Designing an antibody Fv against a DUF465 domain-containing protein

The target is a DUF465 domain-containing protein from Eubacteriales, or possibly one domain of it. Its sequence: MCEMTDLERLAAYDRMYADLLREREQVLSNMERLRAAGKNRGVTYQQLLAQKLTVQNLIGRFEIYGIRET

The binder is an antibody Fv, whose VH and VL chains start as: VH: EVQLVQSGAEVKKPGSSVKVSCKASGGTFKLYAISWVRQAPGQGLEWMGGIIPIVGRTNYAQKFQGRVTITADESTSTAYMELSSLRSEDTAVYYCARAPIFYTSPDSDDPSWGQGTLVTVSS VL: NFMLTQPHSVSESPGKTVTISCTRSSGNILRSDVYWYQQRPGSAPTTVIYRDNNRPSGVPDRFSGSIDSSSNSASLTISGLKTEDEADYYCQSADTARIIGVFGGGTKLTVL

The predicted pose of the binder on its target:
């Protein structure tokens, strides 16, 4: 079988959306770790905030079309 | 340059309806979310609801659910907000605001605002 | 459902720095995008900060936005205050649905 079925393609898109949600949670967890250590004014924290905004923009593209995890 | 031009002021009686228009220029109309925000005299900004024209989705604040209808006409680049069963406490300036639904590199992603439409509800 | 709480008013002298807070009552503010609007009397609002810390074209770099996750709050900081900065300032927290969401009650900034 060399061709992806419609159901396999749908599952791949669903996995991509789920992985974006997980990436956001990992970014938020890392931001909380730095905040708890008093390191929330540095360059690393600012880079995580930028990554959060990027990931949220990507999540939002799915959600604009009505794709959201219930 | 994005510009939002709203319809003129209206005076309405309690129990009637009002429909405010918001004509957008610049950018591709359906690639923006349009929101409606009102401001009663001396009060703050209150979000009423919005529409995403590319997918035709609307969301309404719970306070206005059942009384507000937001629509868009892509052919005229115009959004509309209709508020029914008007009361005196609906007297406010009504604003439309527009923000892109996708980030874009050459233009700003910031919201832009219409000039406001005063709706006065009095007997 | 959540609320955003801002101080009712703040004041400071020209040339100084002011910070306006915006505290979210429930749900992690970091899972939202934060916007700041300036409104002068008789005028429509204009955007001074979008998506937490970005400035629109034409907004001076003395305006900055930040997030404090420990207090679940956002802040607008205005340095080098000018008399023209005297206005009402509103924060907004928009959840991931990317539809404009809840507004704070507004803060009146007076520049003495």

The site is almost entirely helical, with contacts scattered between target R24 and G66. Numbering is sequential along each chain. All structures and binding effects here are computed rather than measured, and may be mistaken. Each variant is made from, and compared with, the best design so far, called the reference.

Does binding get worse or better with VH I52V?

Most likely neither, so the starting design stays the reference. In CDR-H2, VH I52 rests against target I64, which the shorter valine only grazes. That small loss of hydrophobic contact appears tolerable.

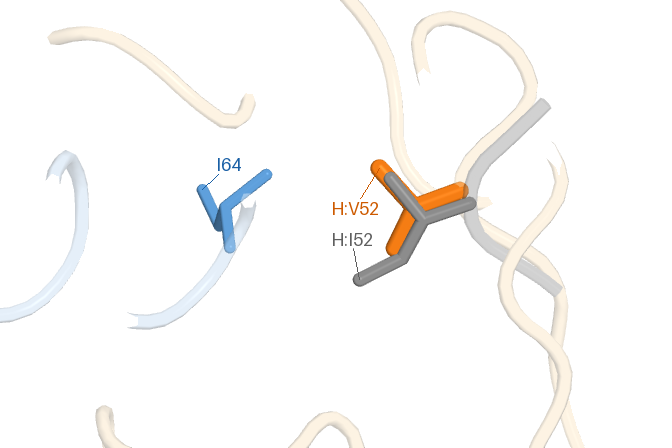
VH I52V beside target I64, with the old side chain gray, the new one orange and the target blue. The close-ups each come from a single predicted structure, whose polar contacts are dashed; the description keeps to bonds found in a majority of the models.

True or false: relative to the reference, VL S32Q/R51L would favor binding.

False; predicted binding is far worse. In the reference, VL S32 in CDR-L1 makes a backbone hydrogen bond to target K52, while VL R51 in CDR-L2 lies against target L53 and hydrogen-bonds to its backbone. Leucine's side chain cannot supply that bond, but the variant has no reliable pose, and neither edit can be singled out.

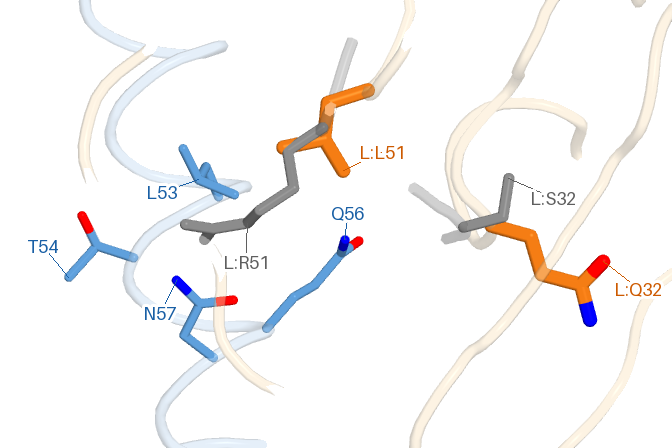
VL S32Q/R51L with target L53, T54, Q56 and N57.

Does VH I101Y with VL D52R favor or disfavor binding?

It is predicted to disfavor binding strongly. VH I101 in CDR-H3 contacts target I64, and VL D52 in CDR-L2 forms a salt bridge with target K52. The new contacts are uncertain, but arginine could repel that lysine, and tyrosine could crowd the isoleucine's spot.

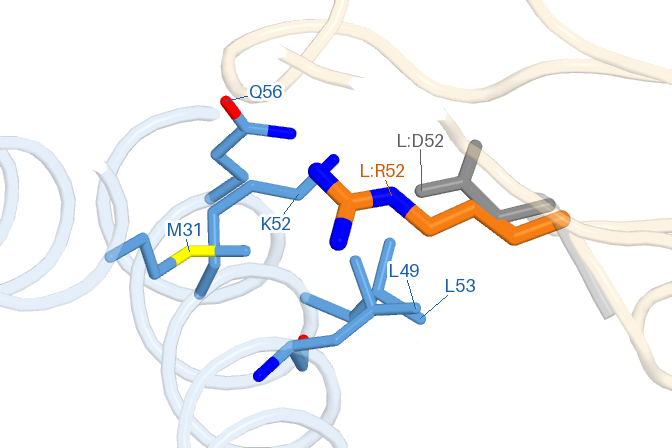
VL D52R laid onto the reference pose, near target L49, K52 and L53.

Is binding worse or better with VL S32T/N53S?

Worse, most likely. Threonine adds a branch where VL S32 bonds through its backbone to target K52, and serine shortens VL N53, a CDR-L2 residue that only brushes target L49 and L53. With no dependable pose, the cause stays open.

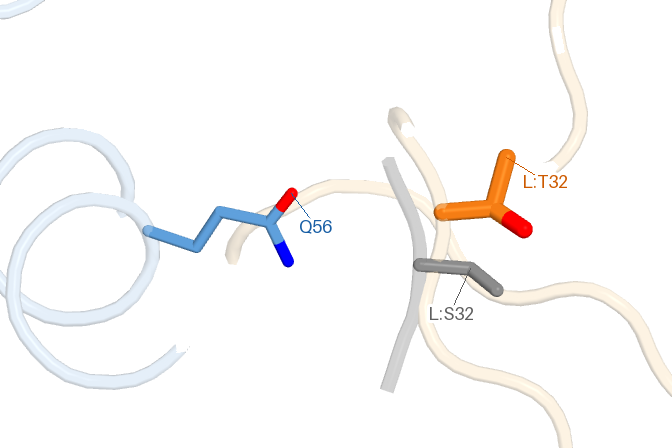
VL S32T beside target Q56.

True or false: VH F102Q/Y103T would improve binding.

False; it is expected to weaken it. These CDR-H3 aromatics lie against target R61 and N57, respectively. Replacing both with smaller polar side chains may remove useful contact surface, although the variant cannot be placed with confidence.

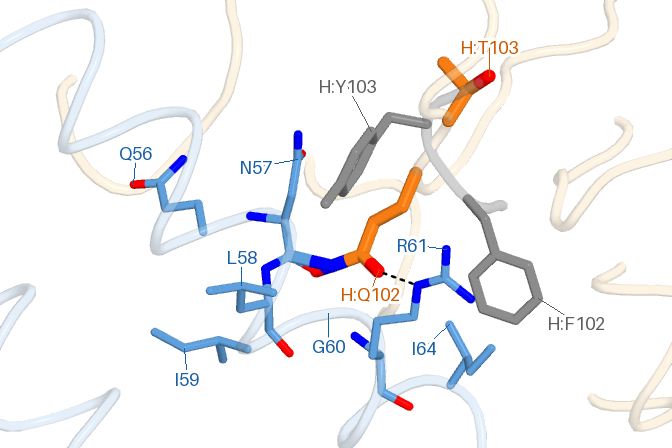
VH F102Q/Y103T with target residues including N57, R61 and I64.

What does VH R57F with VL D52I do to binding?

It strongly disfavors binding in the prediction, and no clear pose emerges. VH R57 in CDR-H2 hydrogen-bonds to the backbone of target E63 and I64, while VL D52 pairs with target K52. Nonpolar side chains can reproduce neither interaction, so either edit could be costly.

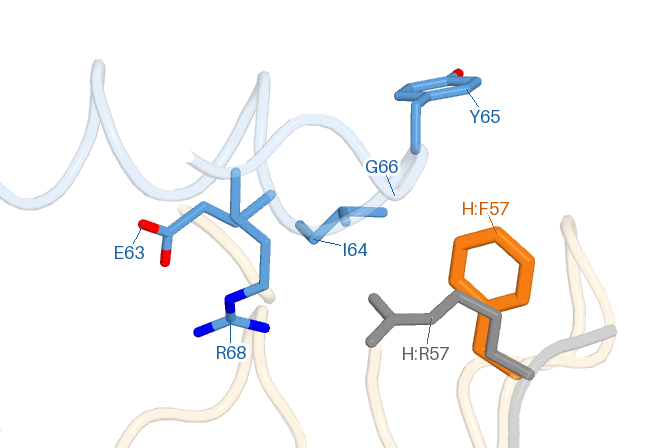
VH R57F laid onto the reference pose, near target E63, I64, G66 and R68.

Does binding get worse or better with VL R31H/R98Q?

Worse, most likely. VL R31 in CDR-L1 forms a salt bridge with target E25 and touches target L28, though it sits near the like-charged target R24. VL R98 in CDR-L3 leans on target I64. Losing the salt bridge may matter, but the edits come together and the new pose is uncertain.

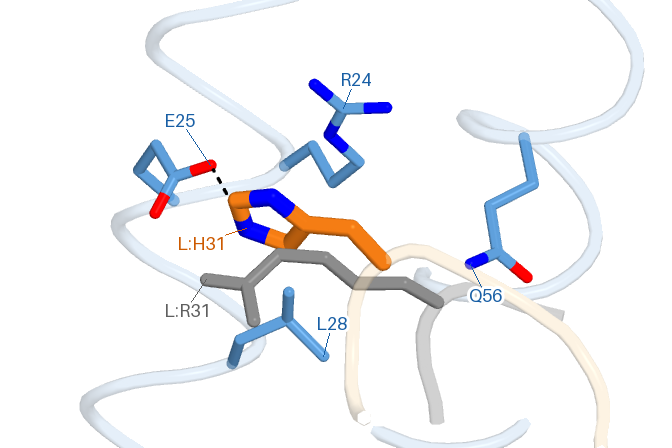
VL R31H with target R24, E25, L28 and Q56.

True or false: VL R51Y would favor binding.

False; predicted binding is worse. There is no trustworthy pose, but this single edit suggests that a rigid tyrosine cannot match the way flexible arginine both lies along target L53 and bonds to its backbone.

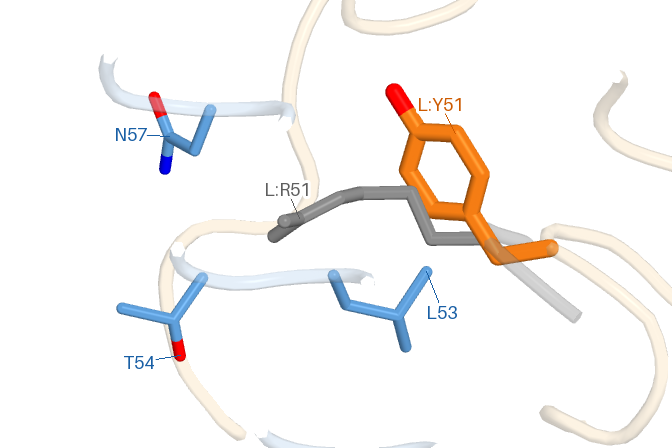
VL R51Y with target L53, T54 and N57.

Does VH D110P with VL R98K favor or disfavor binding?

It favors predicted binding, and both edits enter the reference. VL R98's contact with target I64 gives way to a light touch of lysine on target N57, and VH Y103 gains a backbone hydrogen bond to that asparagine. VH position 110 has no lasting target contact before or after. Proline might help shape CDR-H3, but neither edit can take the credit alone.

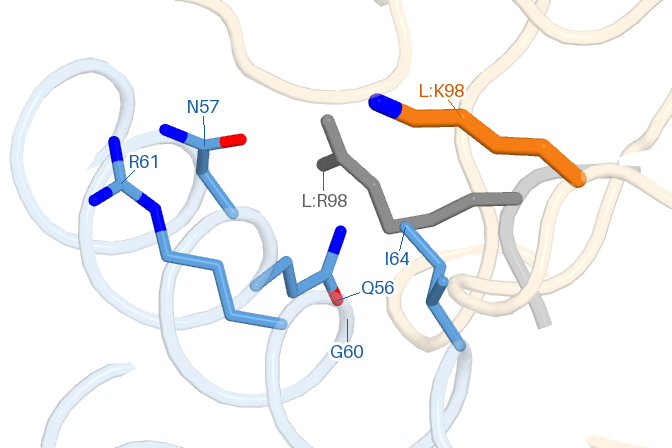
VL R98K with target residues including N57, R61 and I64.

Is binding worse or better with VL S32F/T96I?

Worse, most likely. VL T96 in CDR-L3 contacts target Q56 and hydrogen-bonds to target E63, whereas isoleucine holds no stable contact. VL position 32 only skims target K52 and Q56 either way. The lost threonine contacts may contribute, and gains elsewhere, including a salt bridge from VL K98 to target E63, apparently do not compensate.

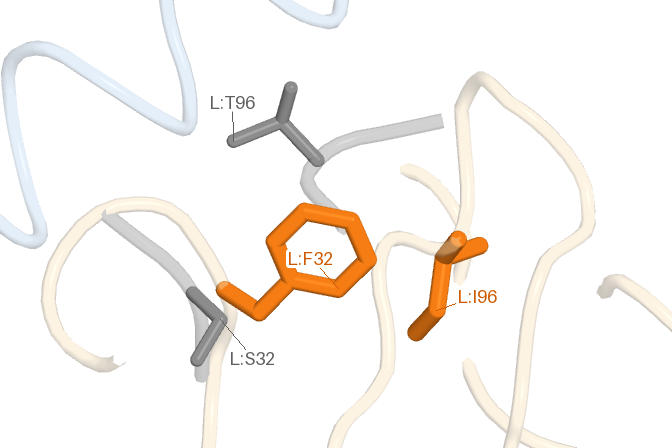
VL S32F/T96I, with the old binder laid onto the new pose.

True or false: relative to the reference, VH I52Y would favor binding.

True, as predicted, and the edit is carried forward. Tyrosine sits against target I64 as isoleucine does, and VL A97 in CDR-L3 gains a backbone hydrogen bond to target E63. Since valine makes little difference here, the benefit may come from the broader ring or a small shift in how the Fv sits.

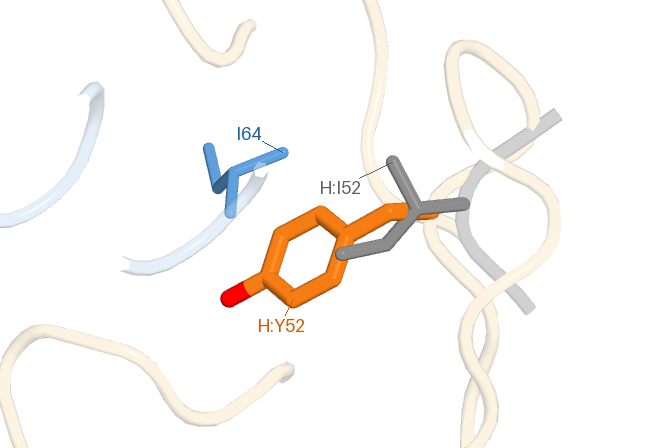
VH I52Y beside target I64.

What does VH F102D with VL D33E do to binding?

It is predicted to favor binding, and this variant becomes the reference. VH D102 keeps phenylalanine's contact with target R61, adding a salt bridge to it and a hydrogen bond to target N57. In CDR-L1, the longer VL E33 retains the hydrogen bond to target Q56 and now presses against target L53 and Q56. Either edit could help, despite the loss of VL A97's bond to target E63.

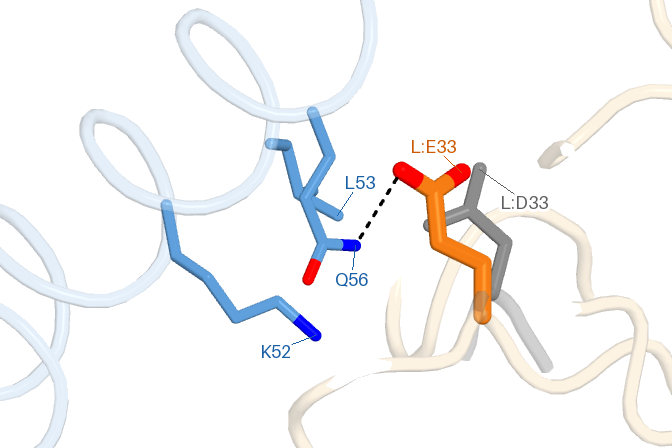
VL D33E with target K52, L53 and Q56.

Does binding get worse or better with VH R57G and VL D52W together?

Far worse, most likely, and the Fv takes a different pose. Glycine loses arginine's bonds to the backbone of target E63 and I64 and merely grazes target N57. Tryptophan loses the salt bridge to target K52 and finds no steady partner. Removing both polar anchors may explain the shift.

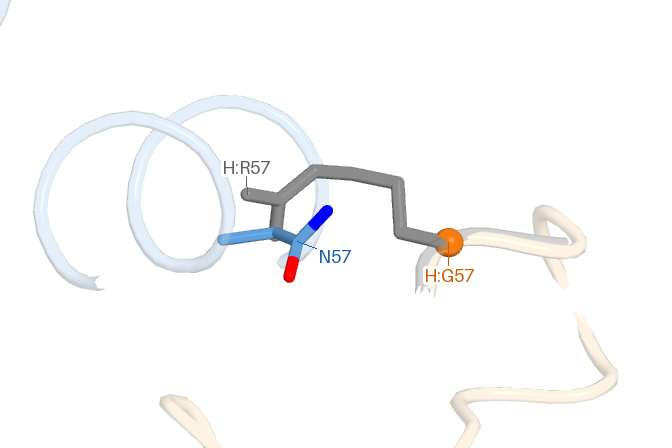
VH R57G near target N57, with the old binder laid onto the new pose.

True or false: VH Y103D with VL E33Q would improve binding.

False; modelled binding is far worse, with no reliable pose. In the reference, VH Y103's backbone bonds to target N57, and VL E33 engages target L53 and Q56. Both hydrogen bonds remain chemically possible, so these contacts alone do not explain the drop.

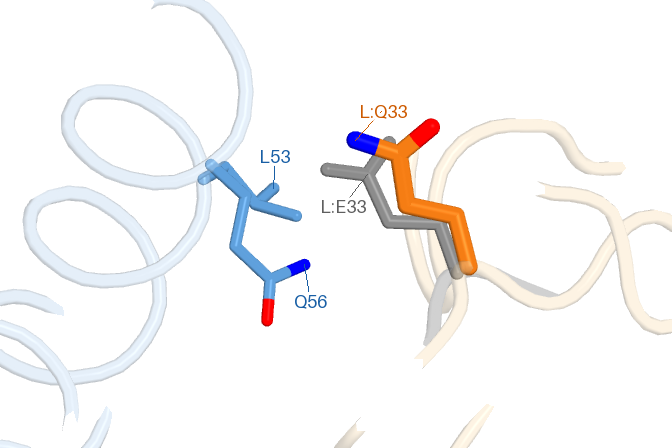
VL E33Q laid onto the reference pose, near target L53 and Q56.

Does VL D52S favor or disfavor binding?

It strongly disfavors predicted binding. The salt bridge to target K52 disappears, and VL E33 loses both its contact with target L53 and its bond to target Q56. A new hydrogen bond from framework VL S69 to target R35 is apparently no substitute. The aspartate seems to steady neighboring contacts too.

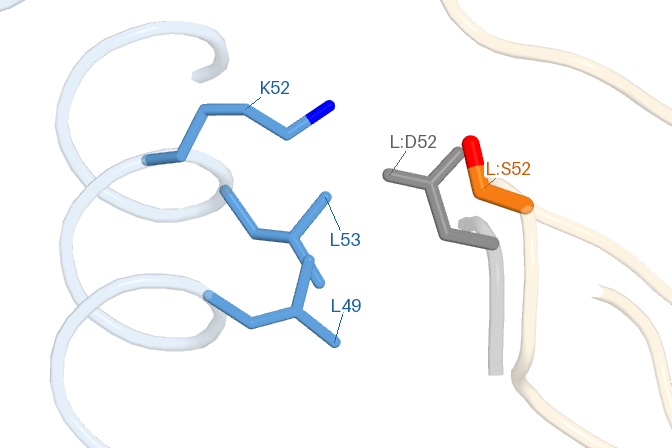
VL D52S with target L49, K52 and L53.

Is binding worse or better with VL D52V?

Far worse, most likely. Valine makes no lasting target contact. VL L30 also loses touch with target M31, VL S32 loses its backbone bond to target K52, and VL E33 leaves target L53. With polar serine and nonpolar valine both faring badly, the missing negative charge is the likeliest cause.

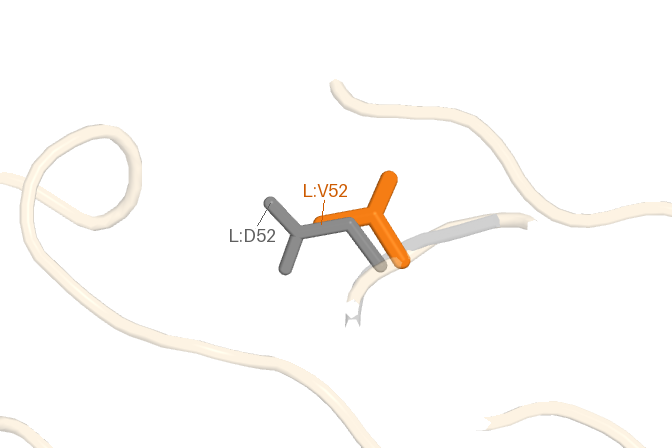
VL D52V, with the old binder laid onto the new pose.

True or false: VH R57E with VL L30Q would favor binding.

False; binding is expected to be far weaker. Glutamate cannot donate arginine's hydrogen bonds to the backbone of target E63 and I64. Glutamine puts a polar group where VL L30, in CDR-L1, meets the hydrophobic target L28 and M31. Either could hurt, but the pose is too uncertain to say.

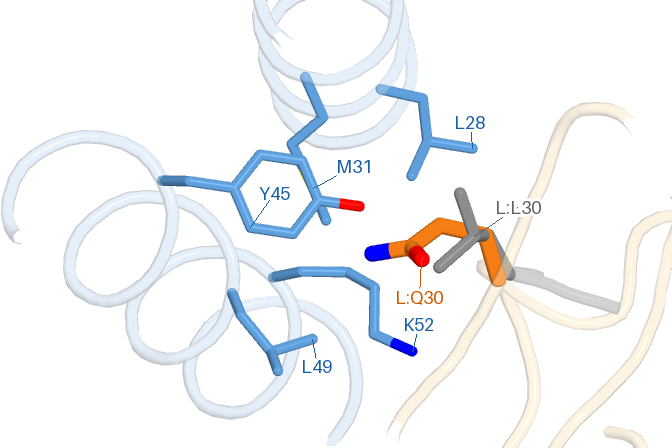
VL L30Q laid onto the reference pose, near target L28, M31 and K52.

Does VH Y103T with VL K98S favor or disfavor binding?

It is predicted to disfavor it, so the reference stands. Threonine only brushes target N57, without tyrosine's backbone bond, and serine gives up lysine's faint contacts with target N57 and I64. Tyrosine may help position the CDR-H3 backbone, though it is never changed alone.

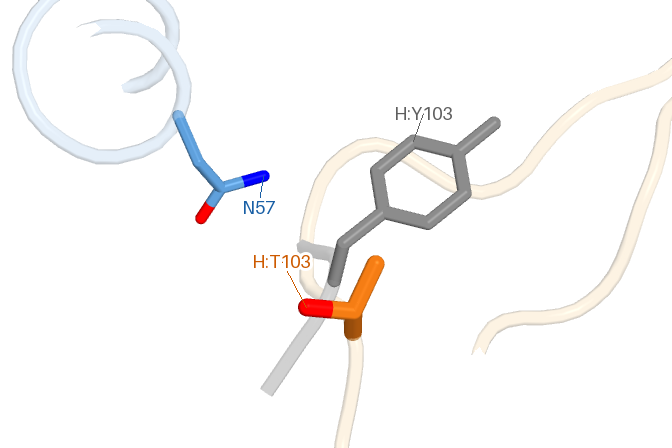
VH Y103T beside target N57.

Which design comes out best overall?

It carries VH I52Y/F102D/D110P and VL D33E/R98K. It is predicted to bind far better than the start, with a confidently modelled interface. Its sequence: VH: EVQLVQSGAEVKKPGSSVKVSCKASGGTFKLYAISWVRQAPGQGLEWMGGIYPIVGRTNYAQKFQGRVTITADESTSTAYMELSSLRSEDTAVYYCARAPIDYTSPDSDPPSWGQGTLVTVSS VL: NFMLTQPHSVSESPGKTVTISCTRSSGNILRSEVYWYQQRPGSAPTTVIYRDNNRPSGVPDRFSGSIDSSSNSASLTISGLKTEDEADYYCQSADTAKIIGVFGGGTKLTVL

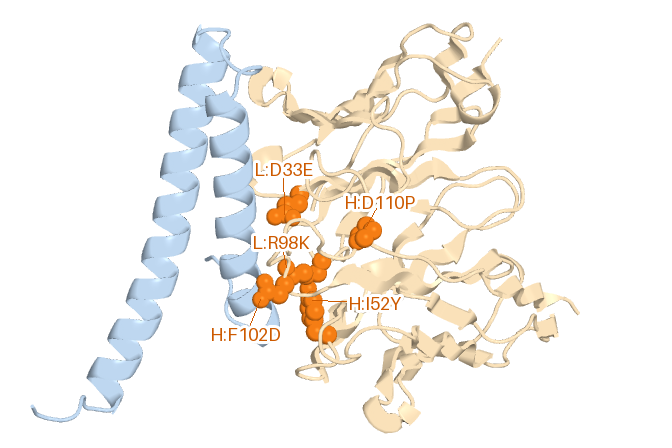
The whole final complex, with the target pale blue, the binder pale orange and side chains that differ from the start as orange spheres.

What does this target want from a binder?

Most clearly, the predictions favor aspartate at VL 52, opposite target K52. Around it they favor VL R51 reaching the backbone of target L53 and, on the evidence of paired edits, VL E33 bonding to target Q56, hydrophobic VL L30 against target L28 and M31, and positive VL R31 beside target E25.

Farther along, they favor nonpolar surface around target I64, supplied by VH Y52, V55 and I101, with tyrosine preferred at VH 52. Paired edits also support a hydrogen-bond donor at VH 57 for the target backbone, acidic VH D102 facing target R61 and N57, aromatic VH Y103 beside target N57, and VL T96 near target E63.

The predictions argue against giving up the VL D52 salt bridge, since every variant that replaces this aspartate fares far worse. They also discourage replacing VL R51 and, less certainly, stripping the arginine from VH 57, shrinking VH Y103 or making VL L30 polar.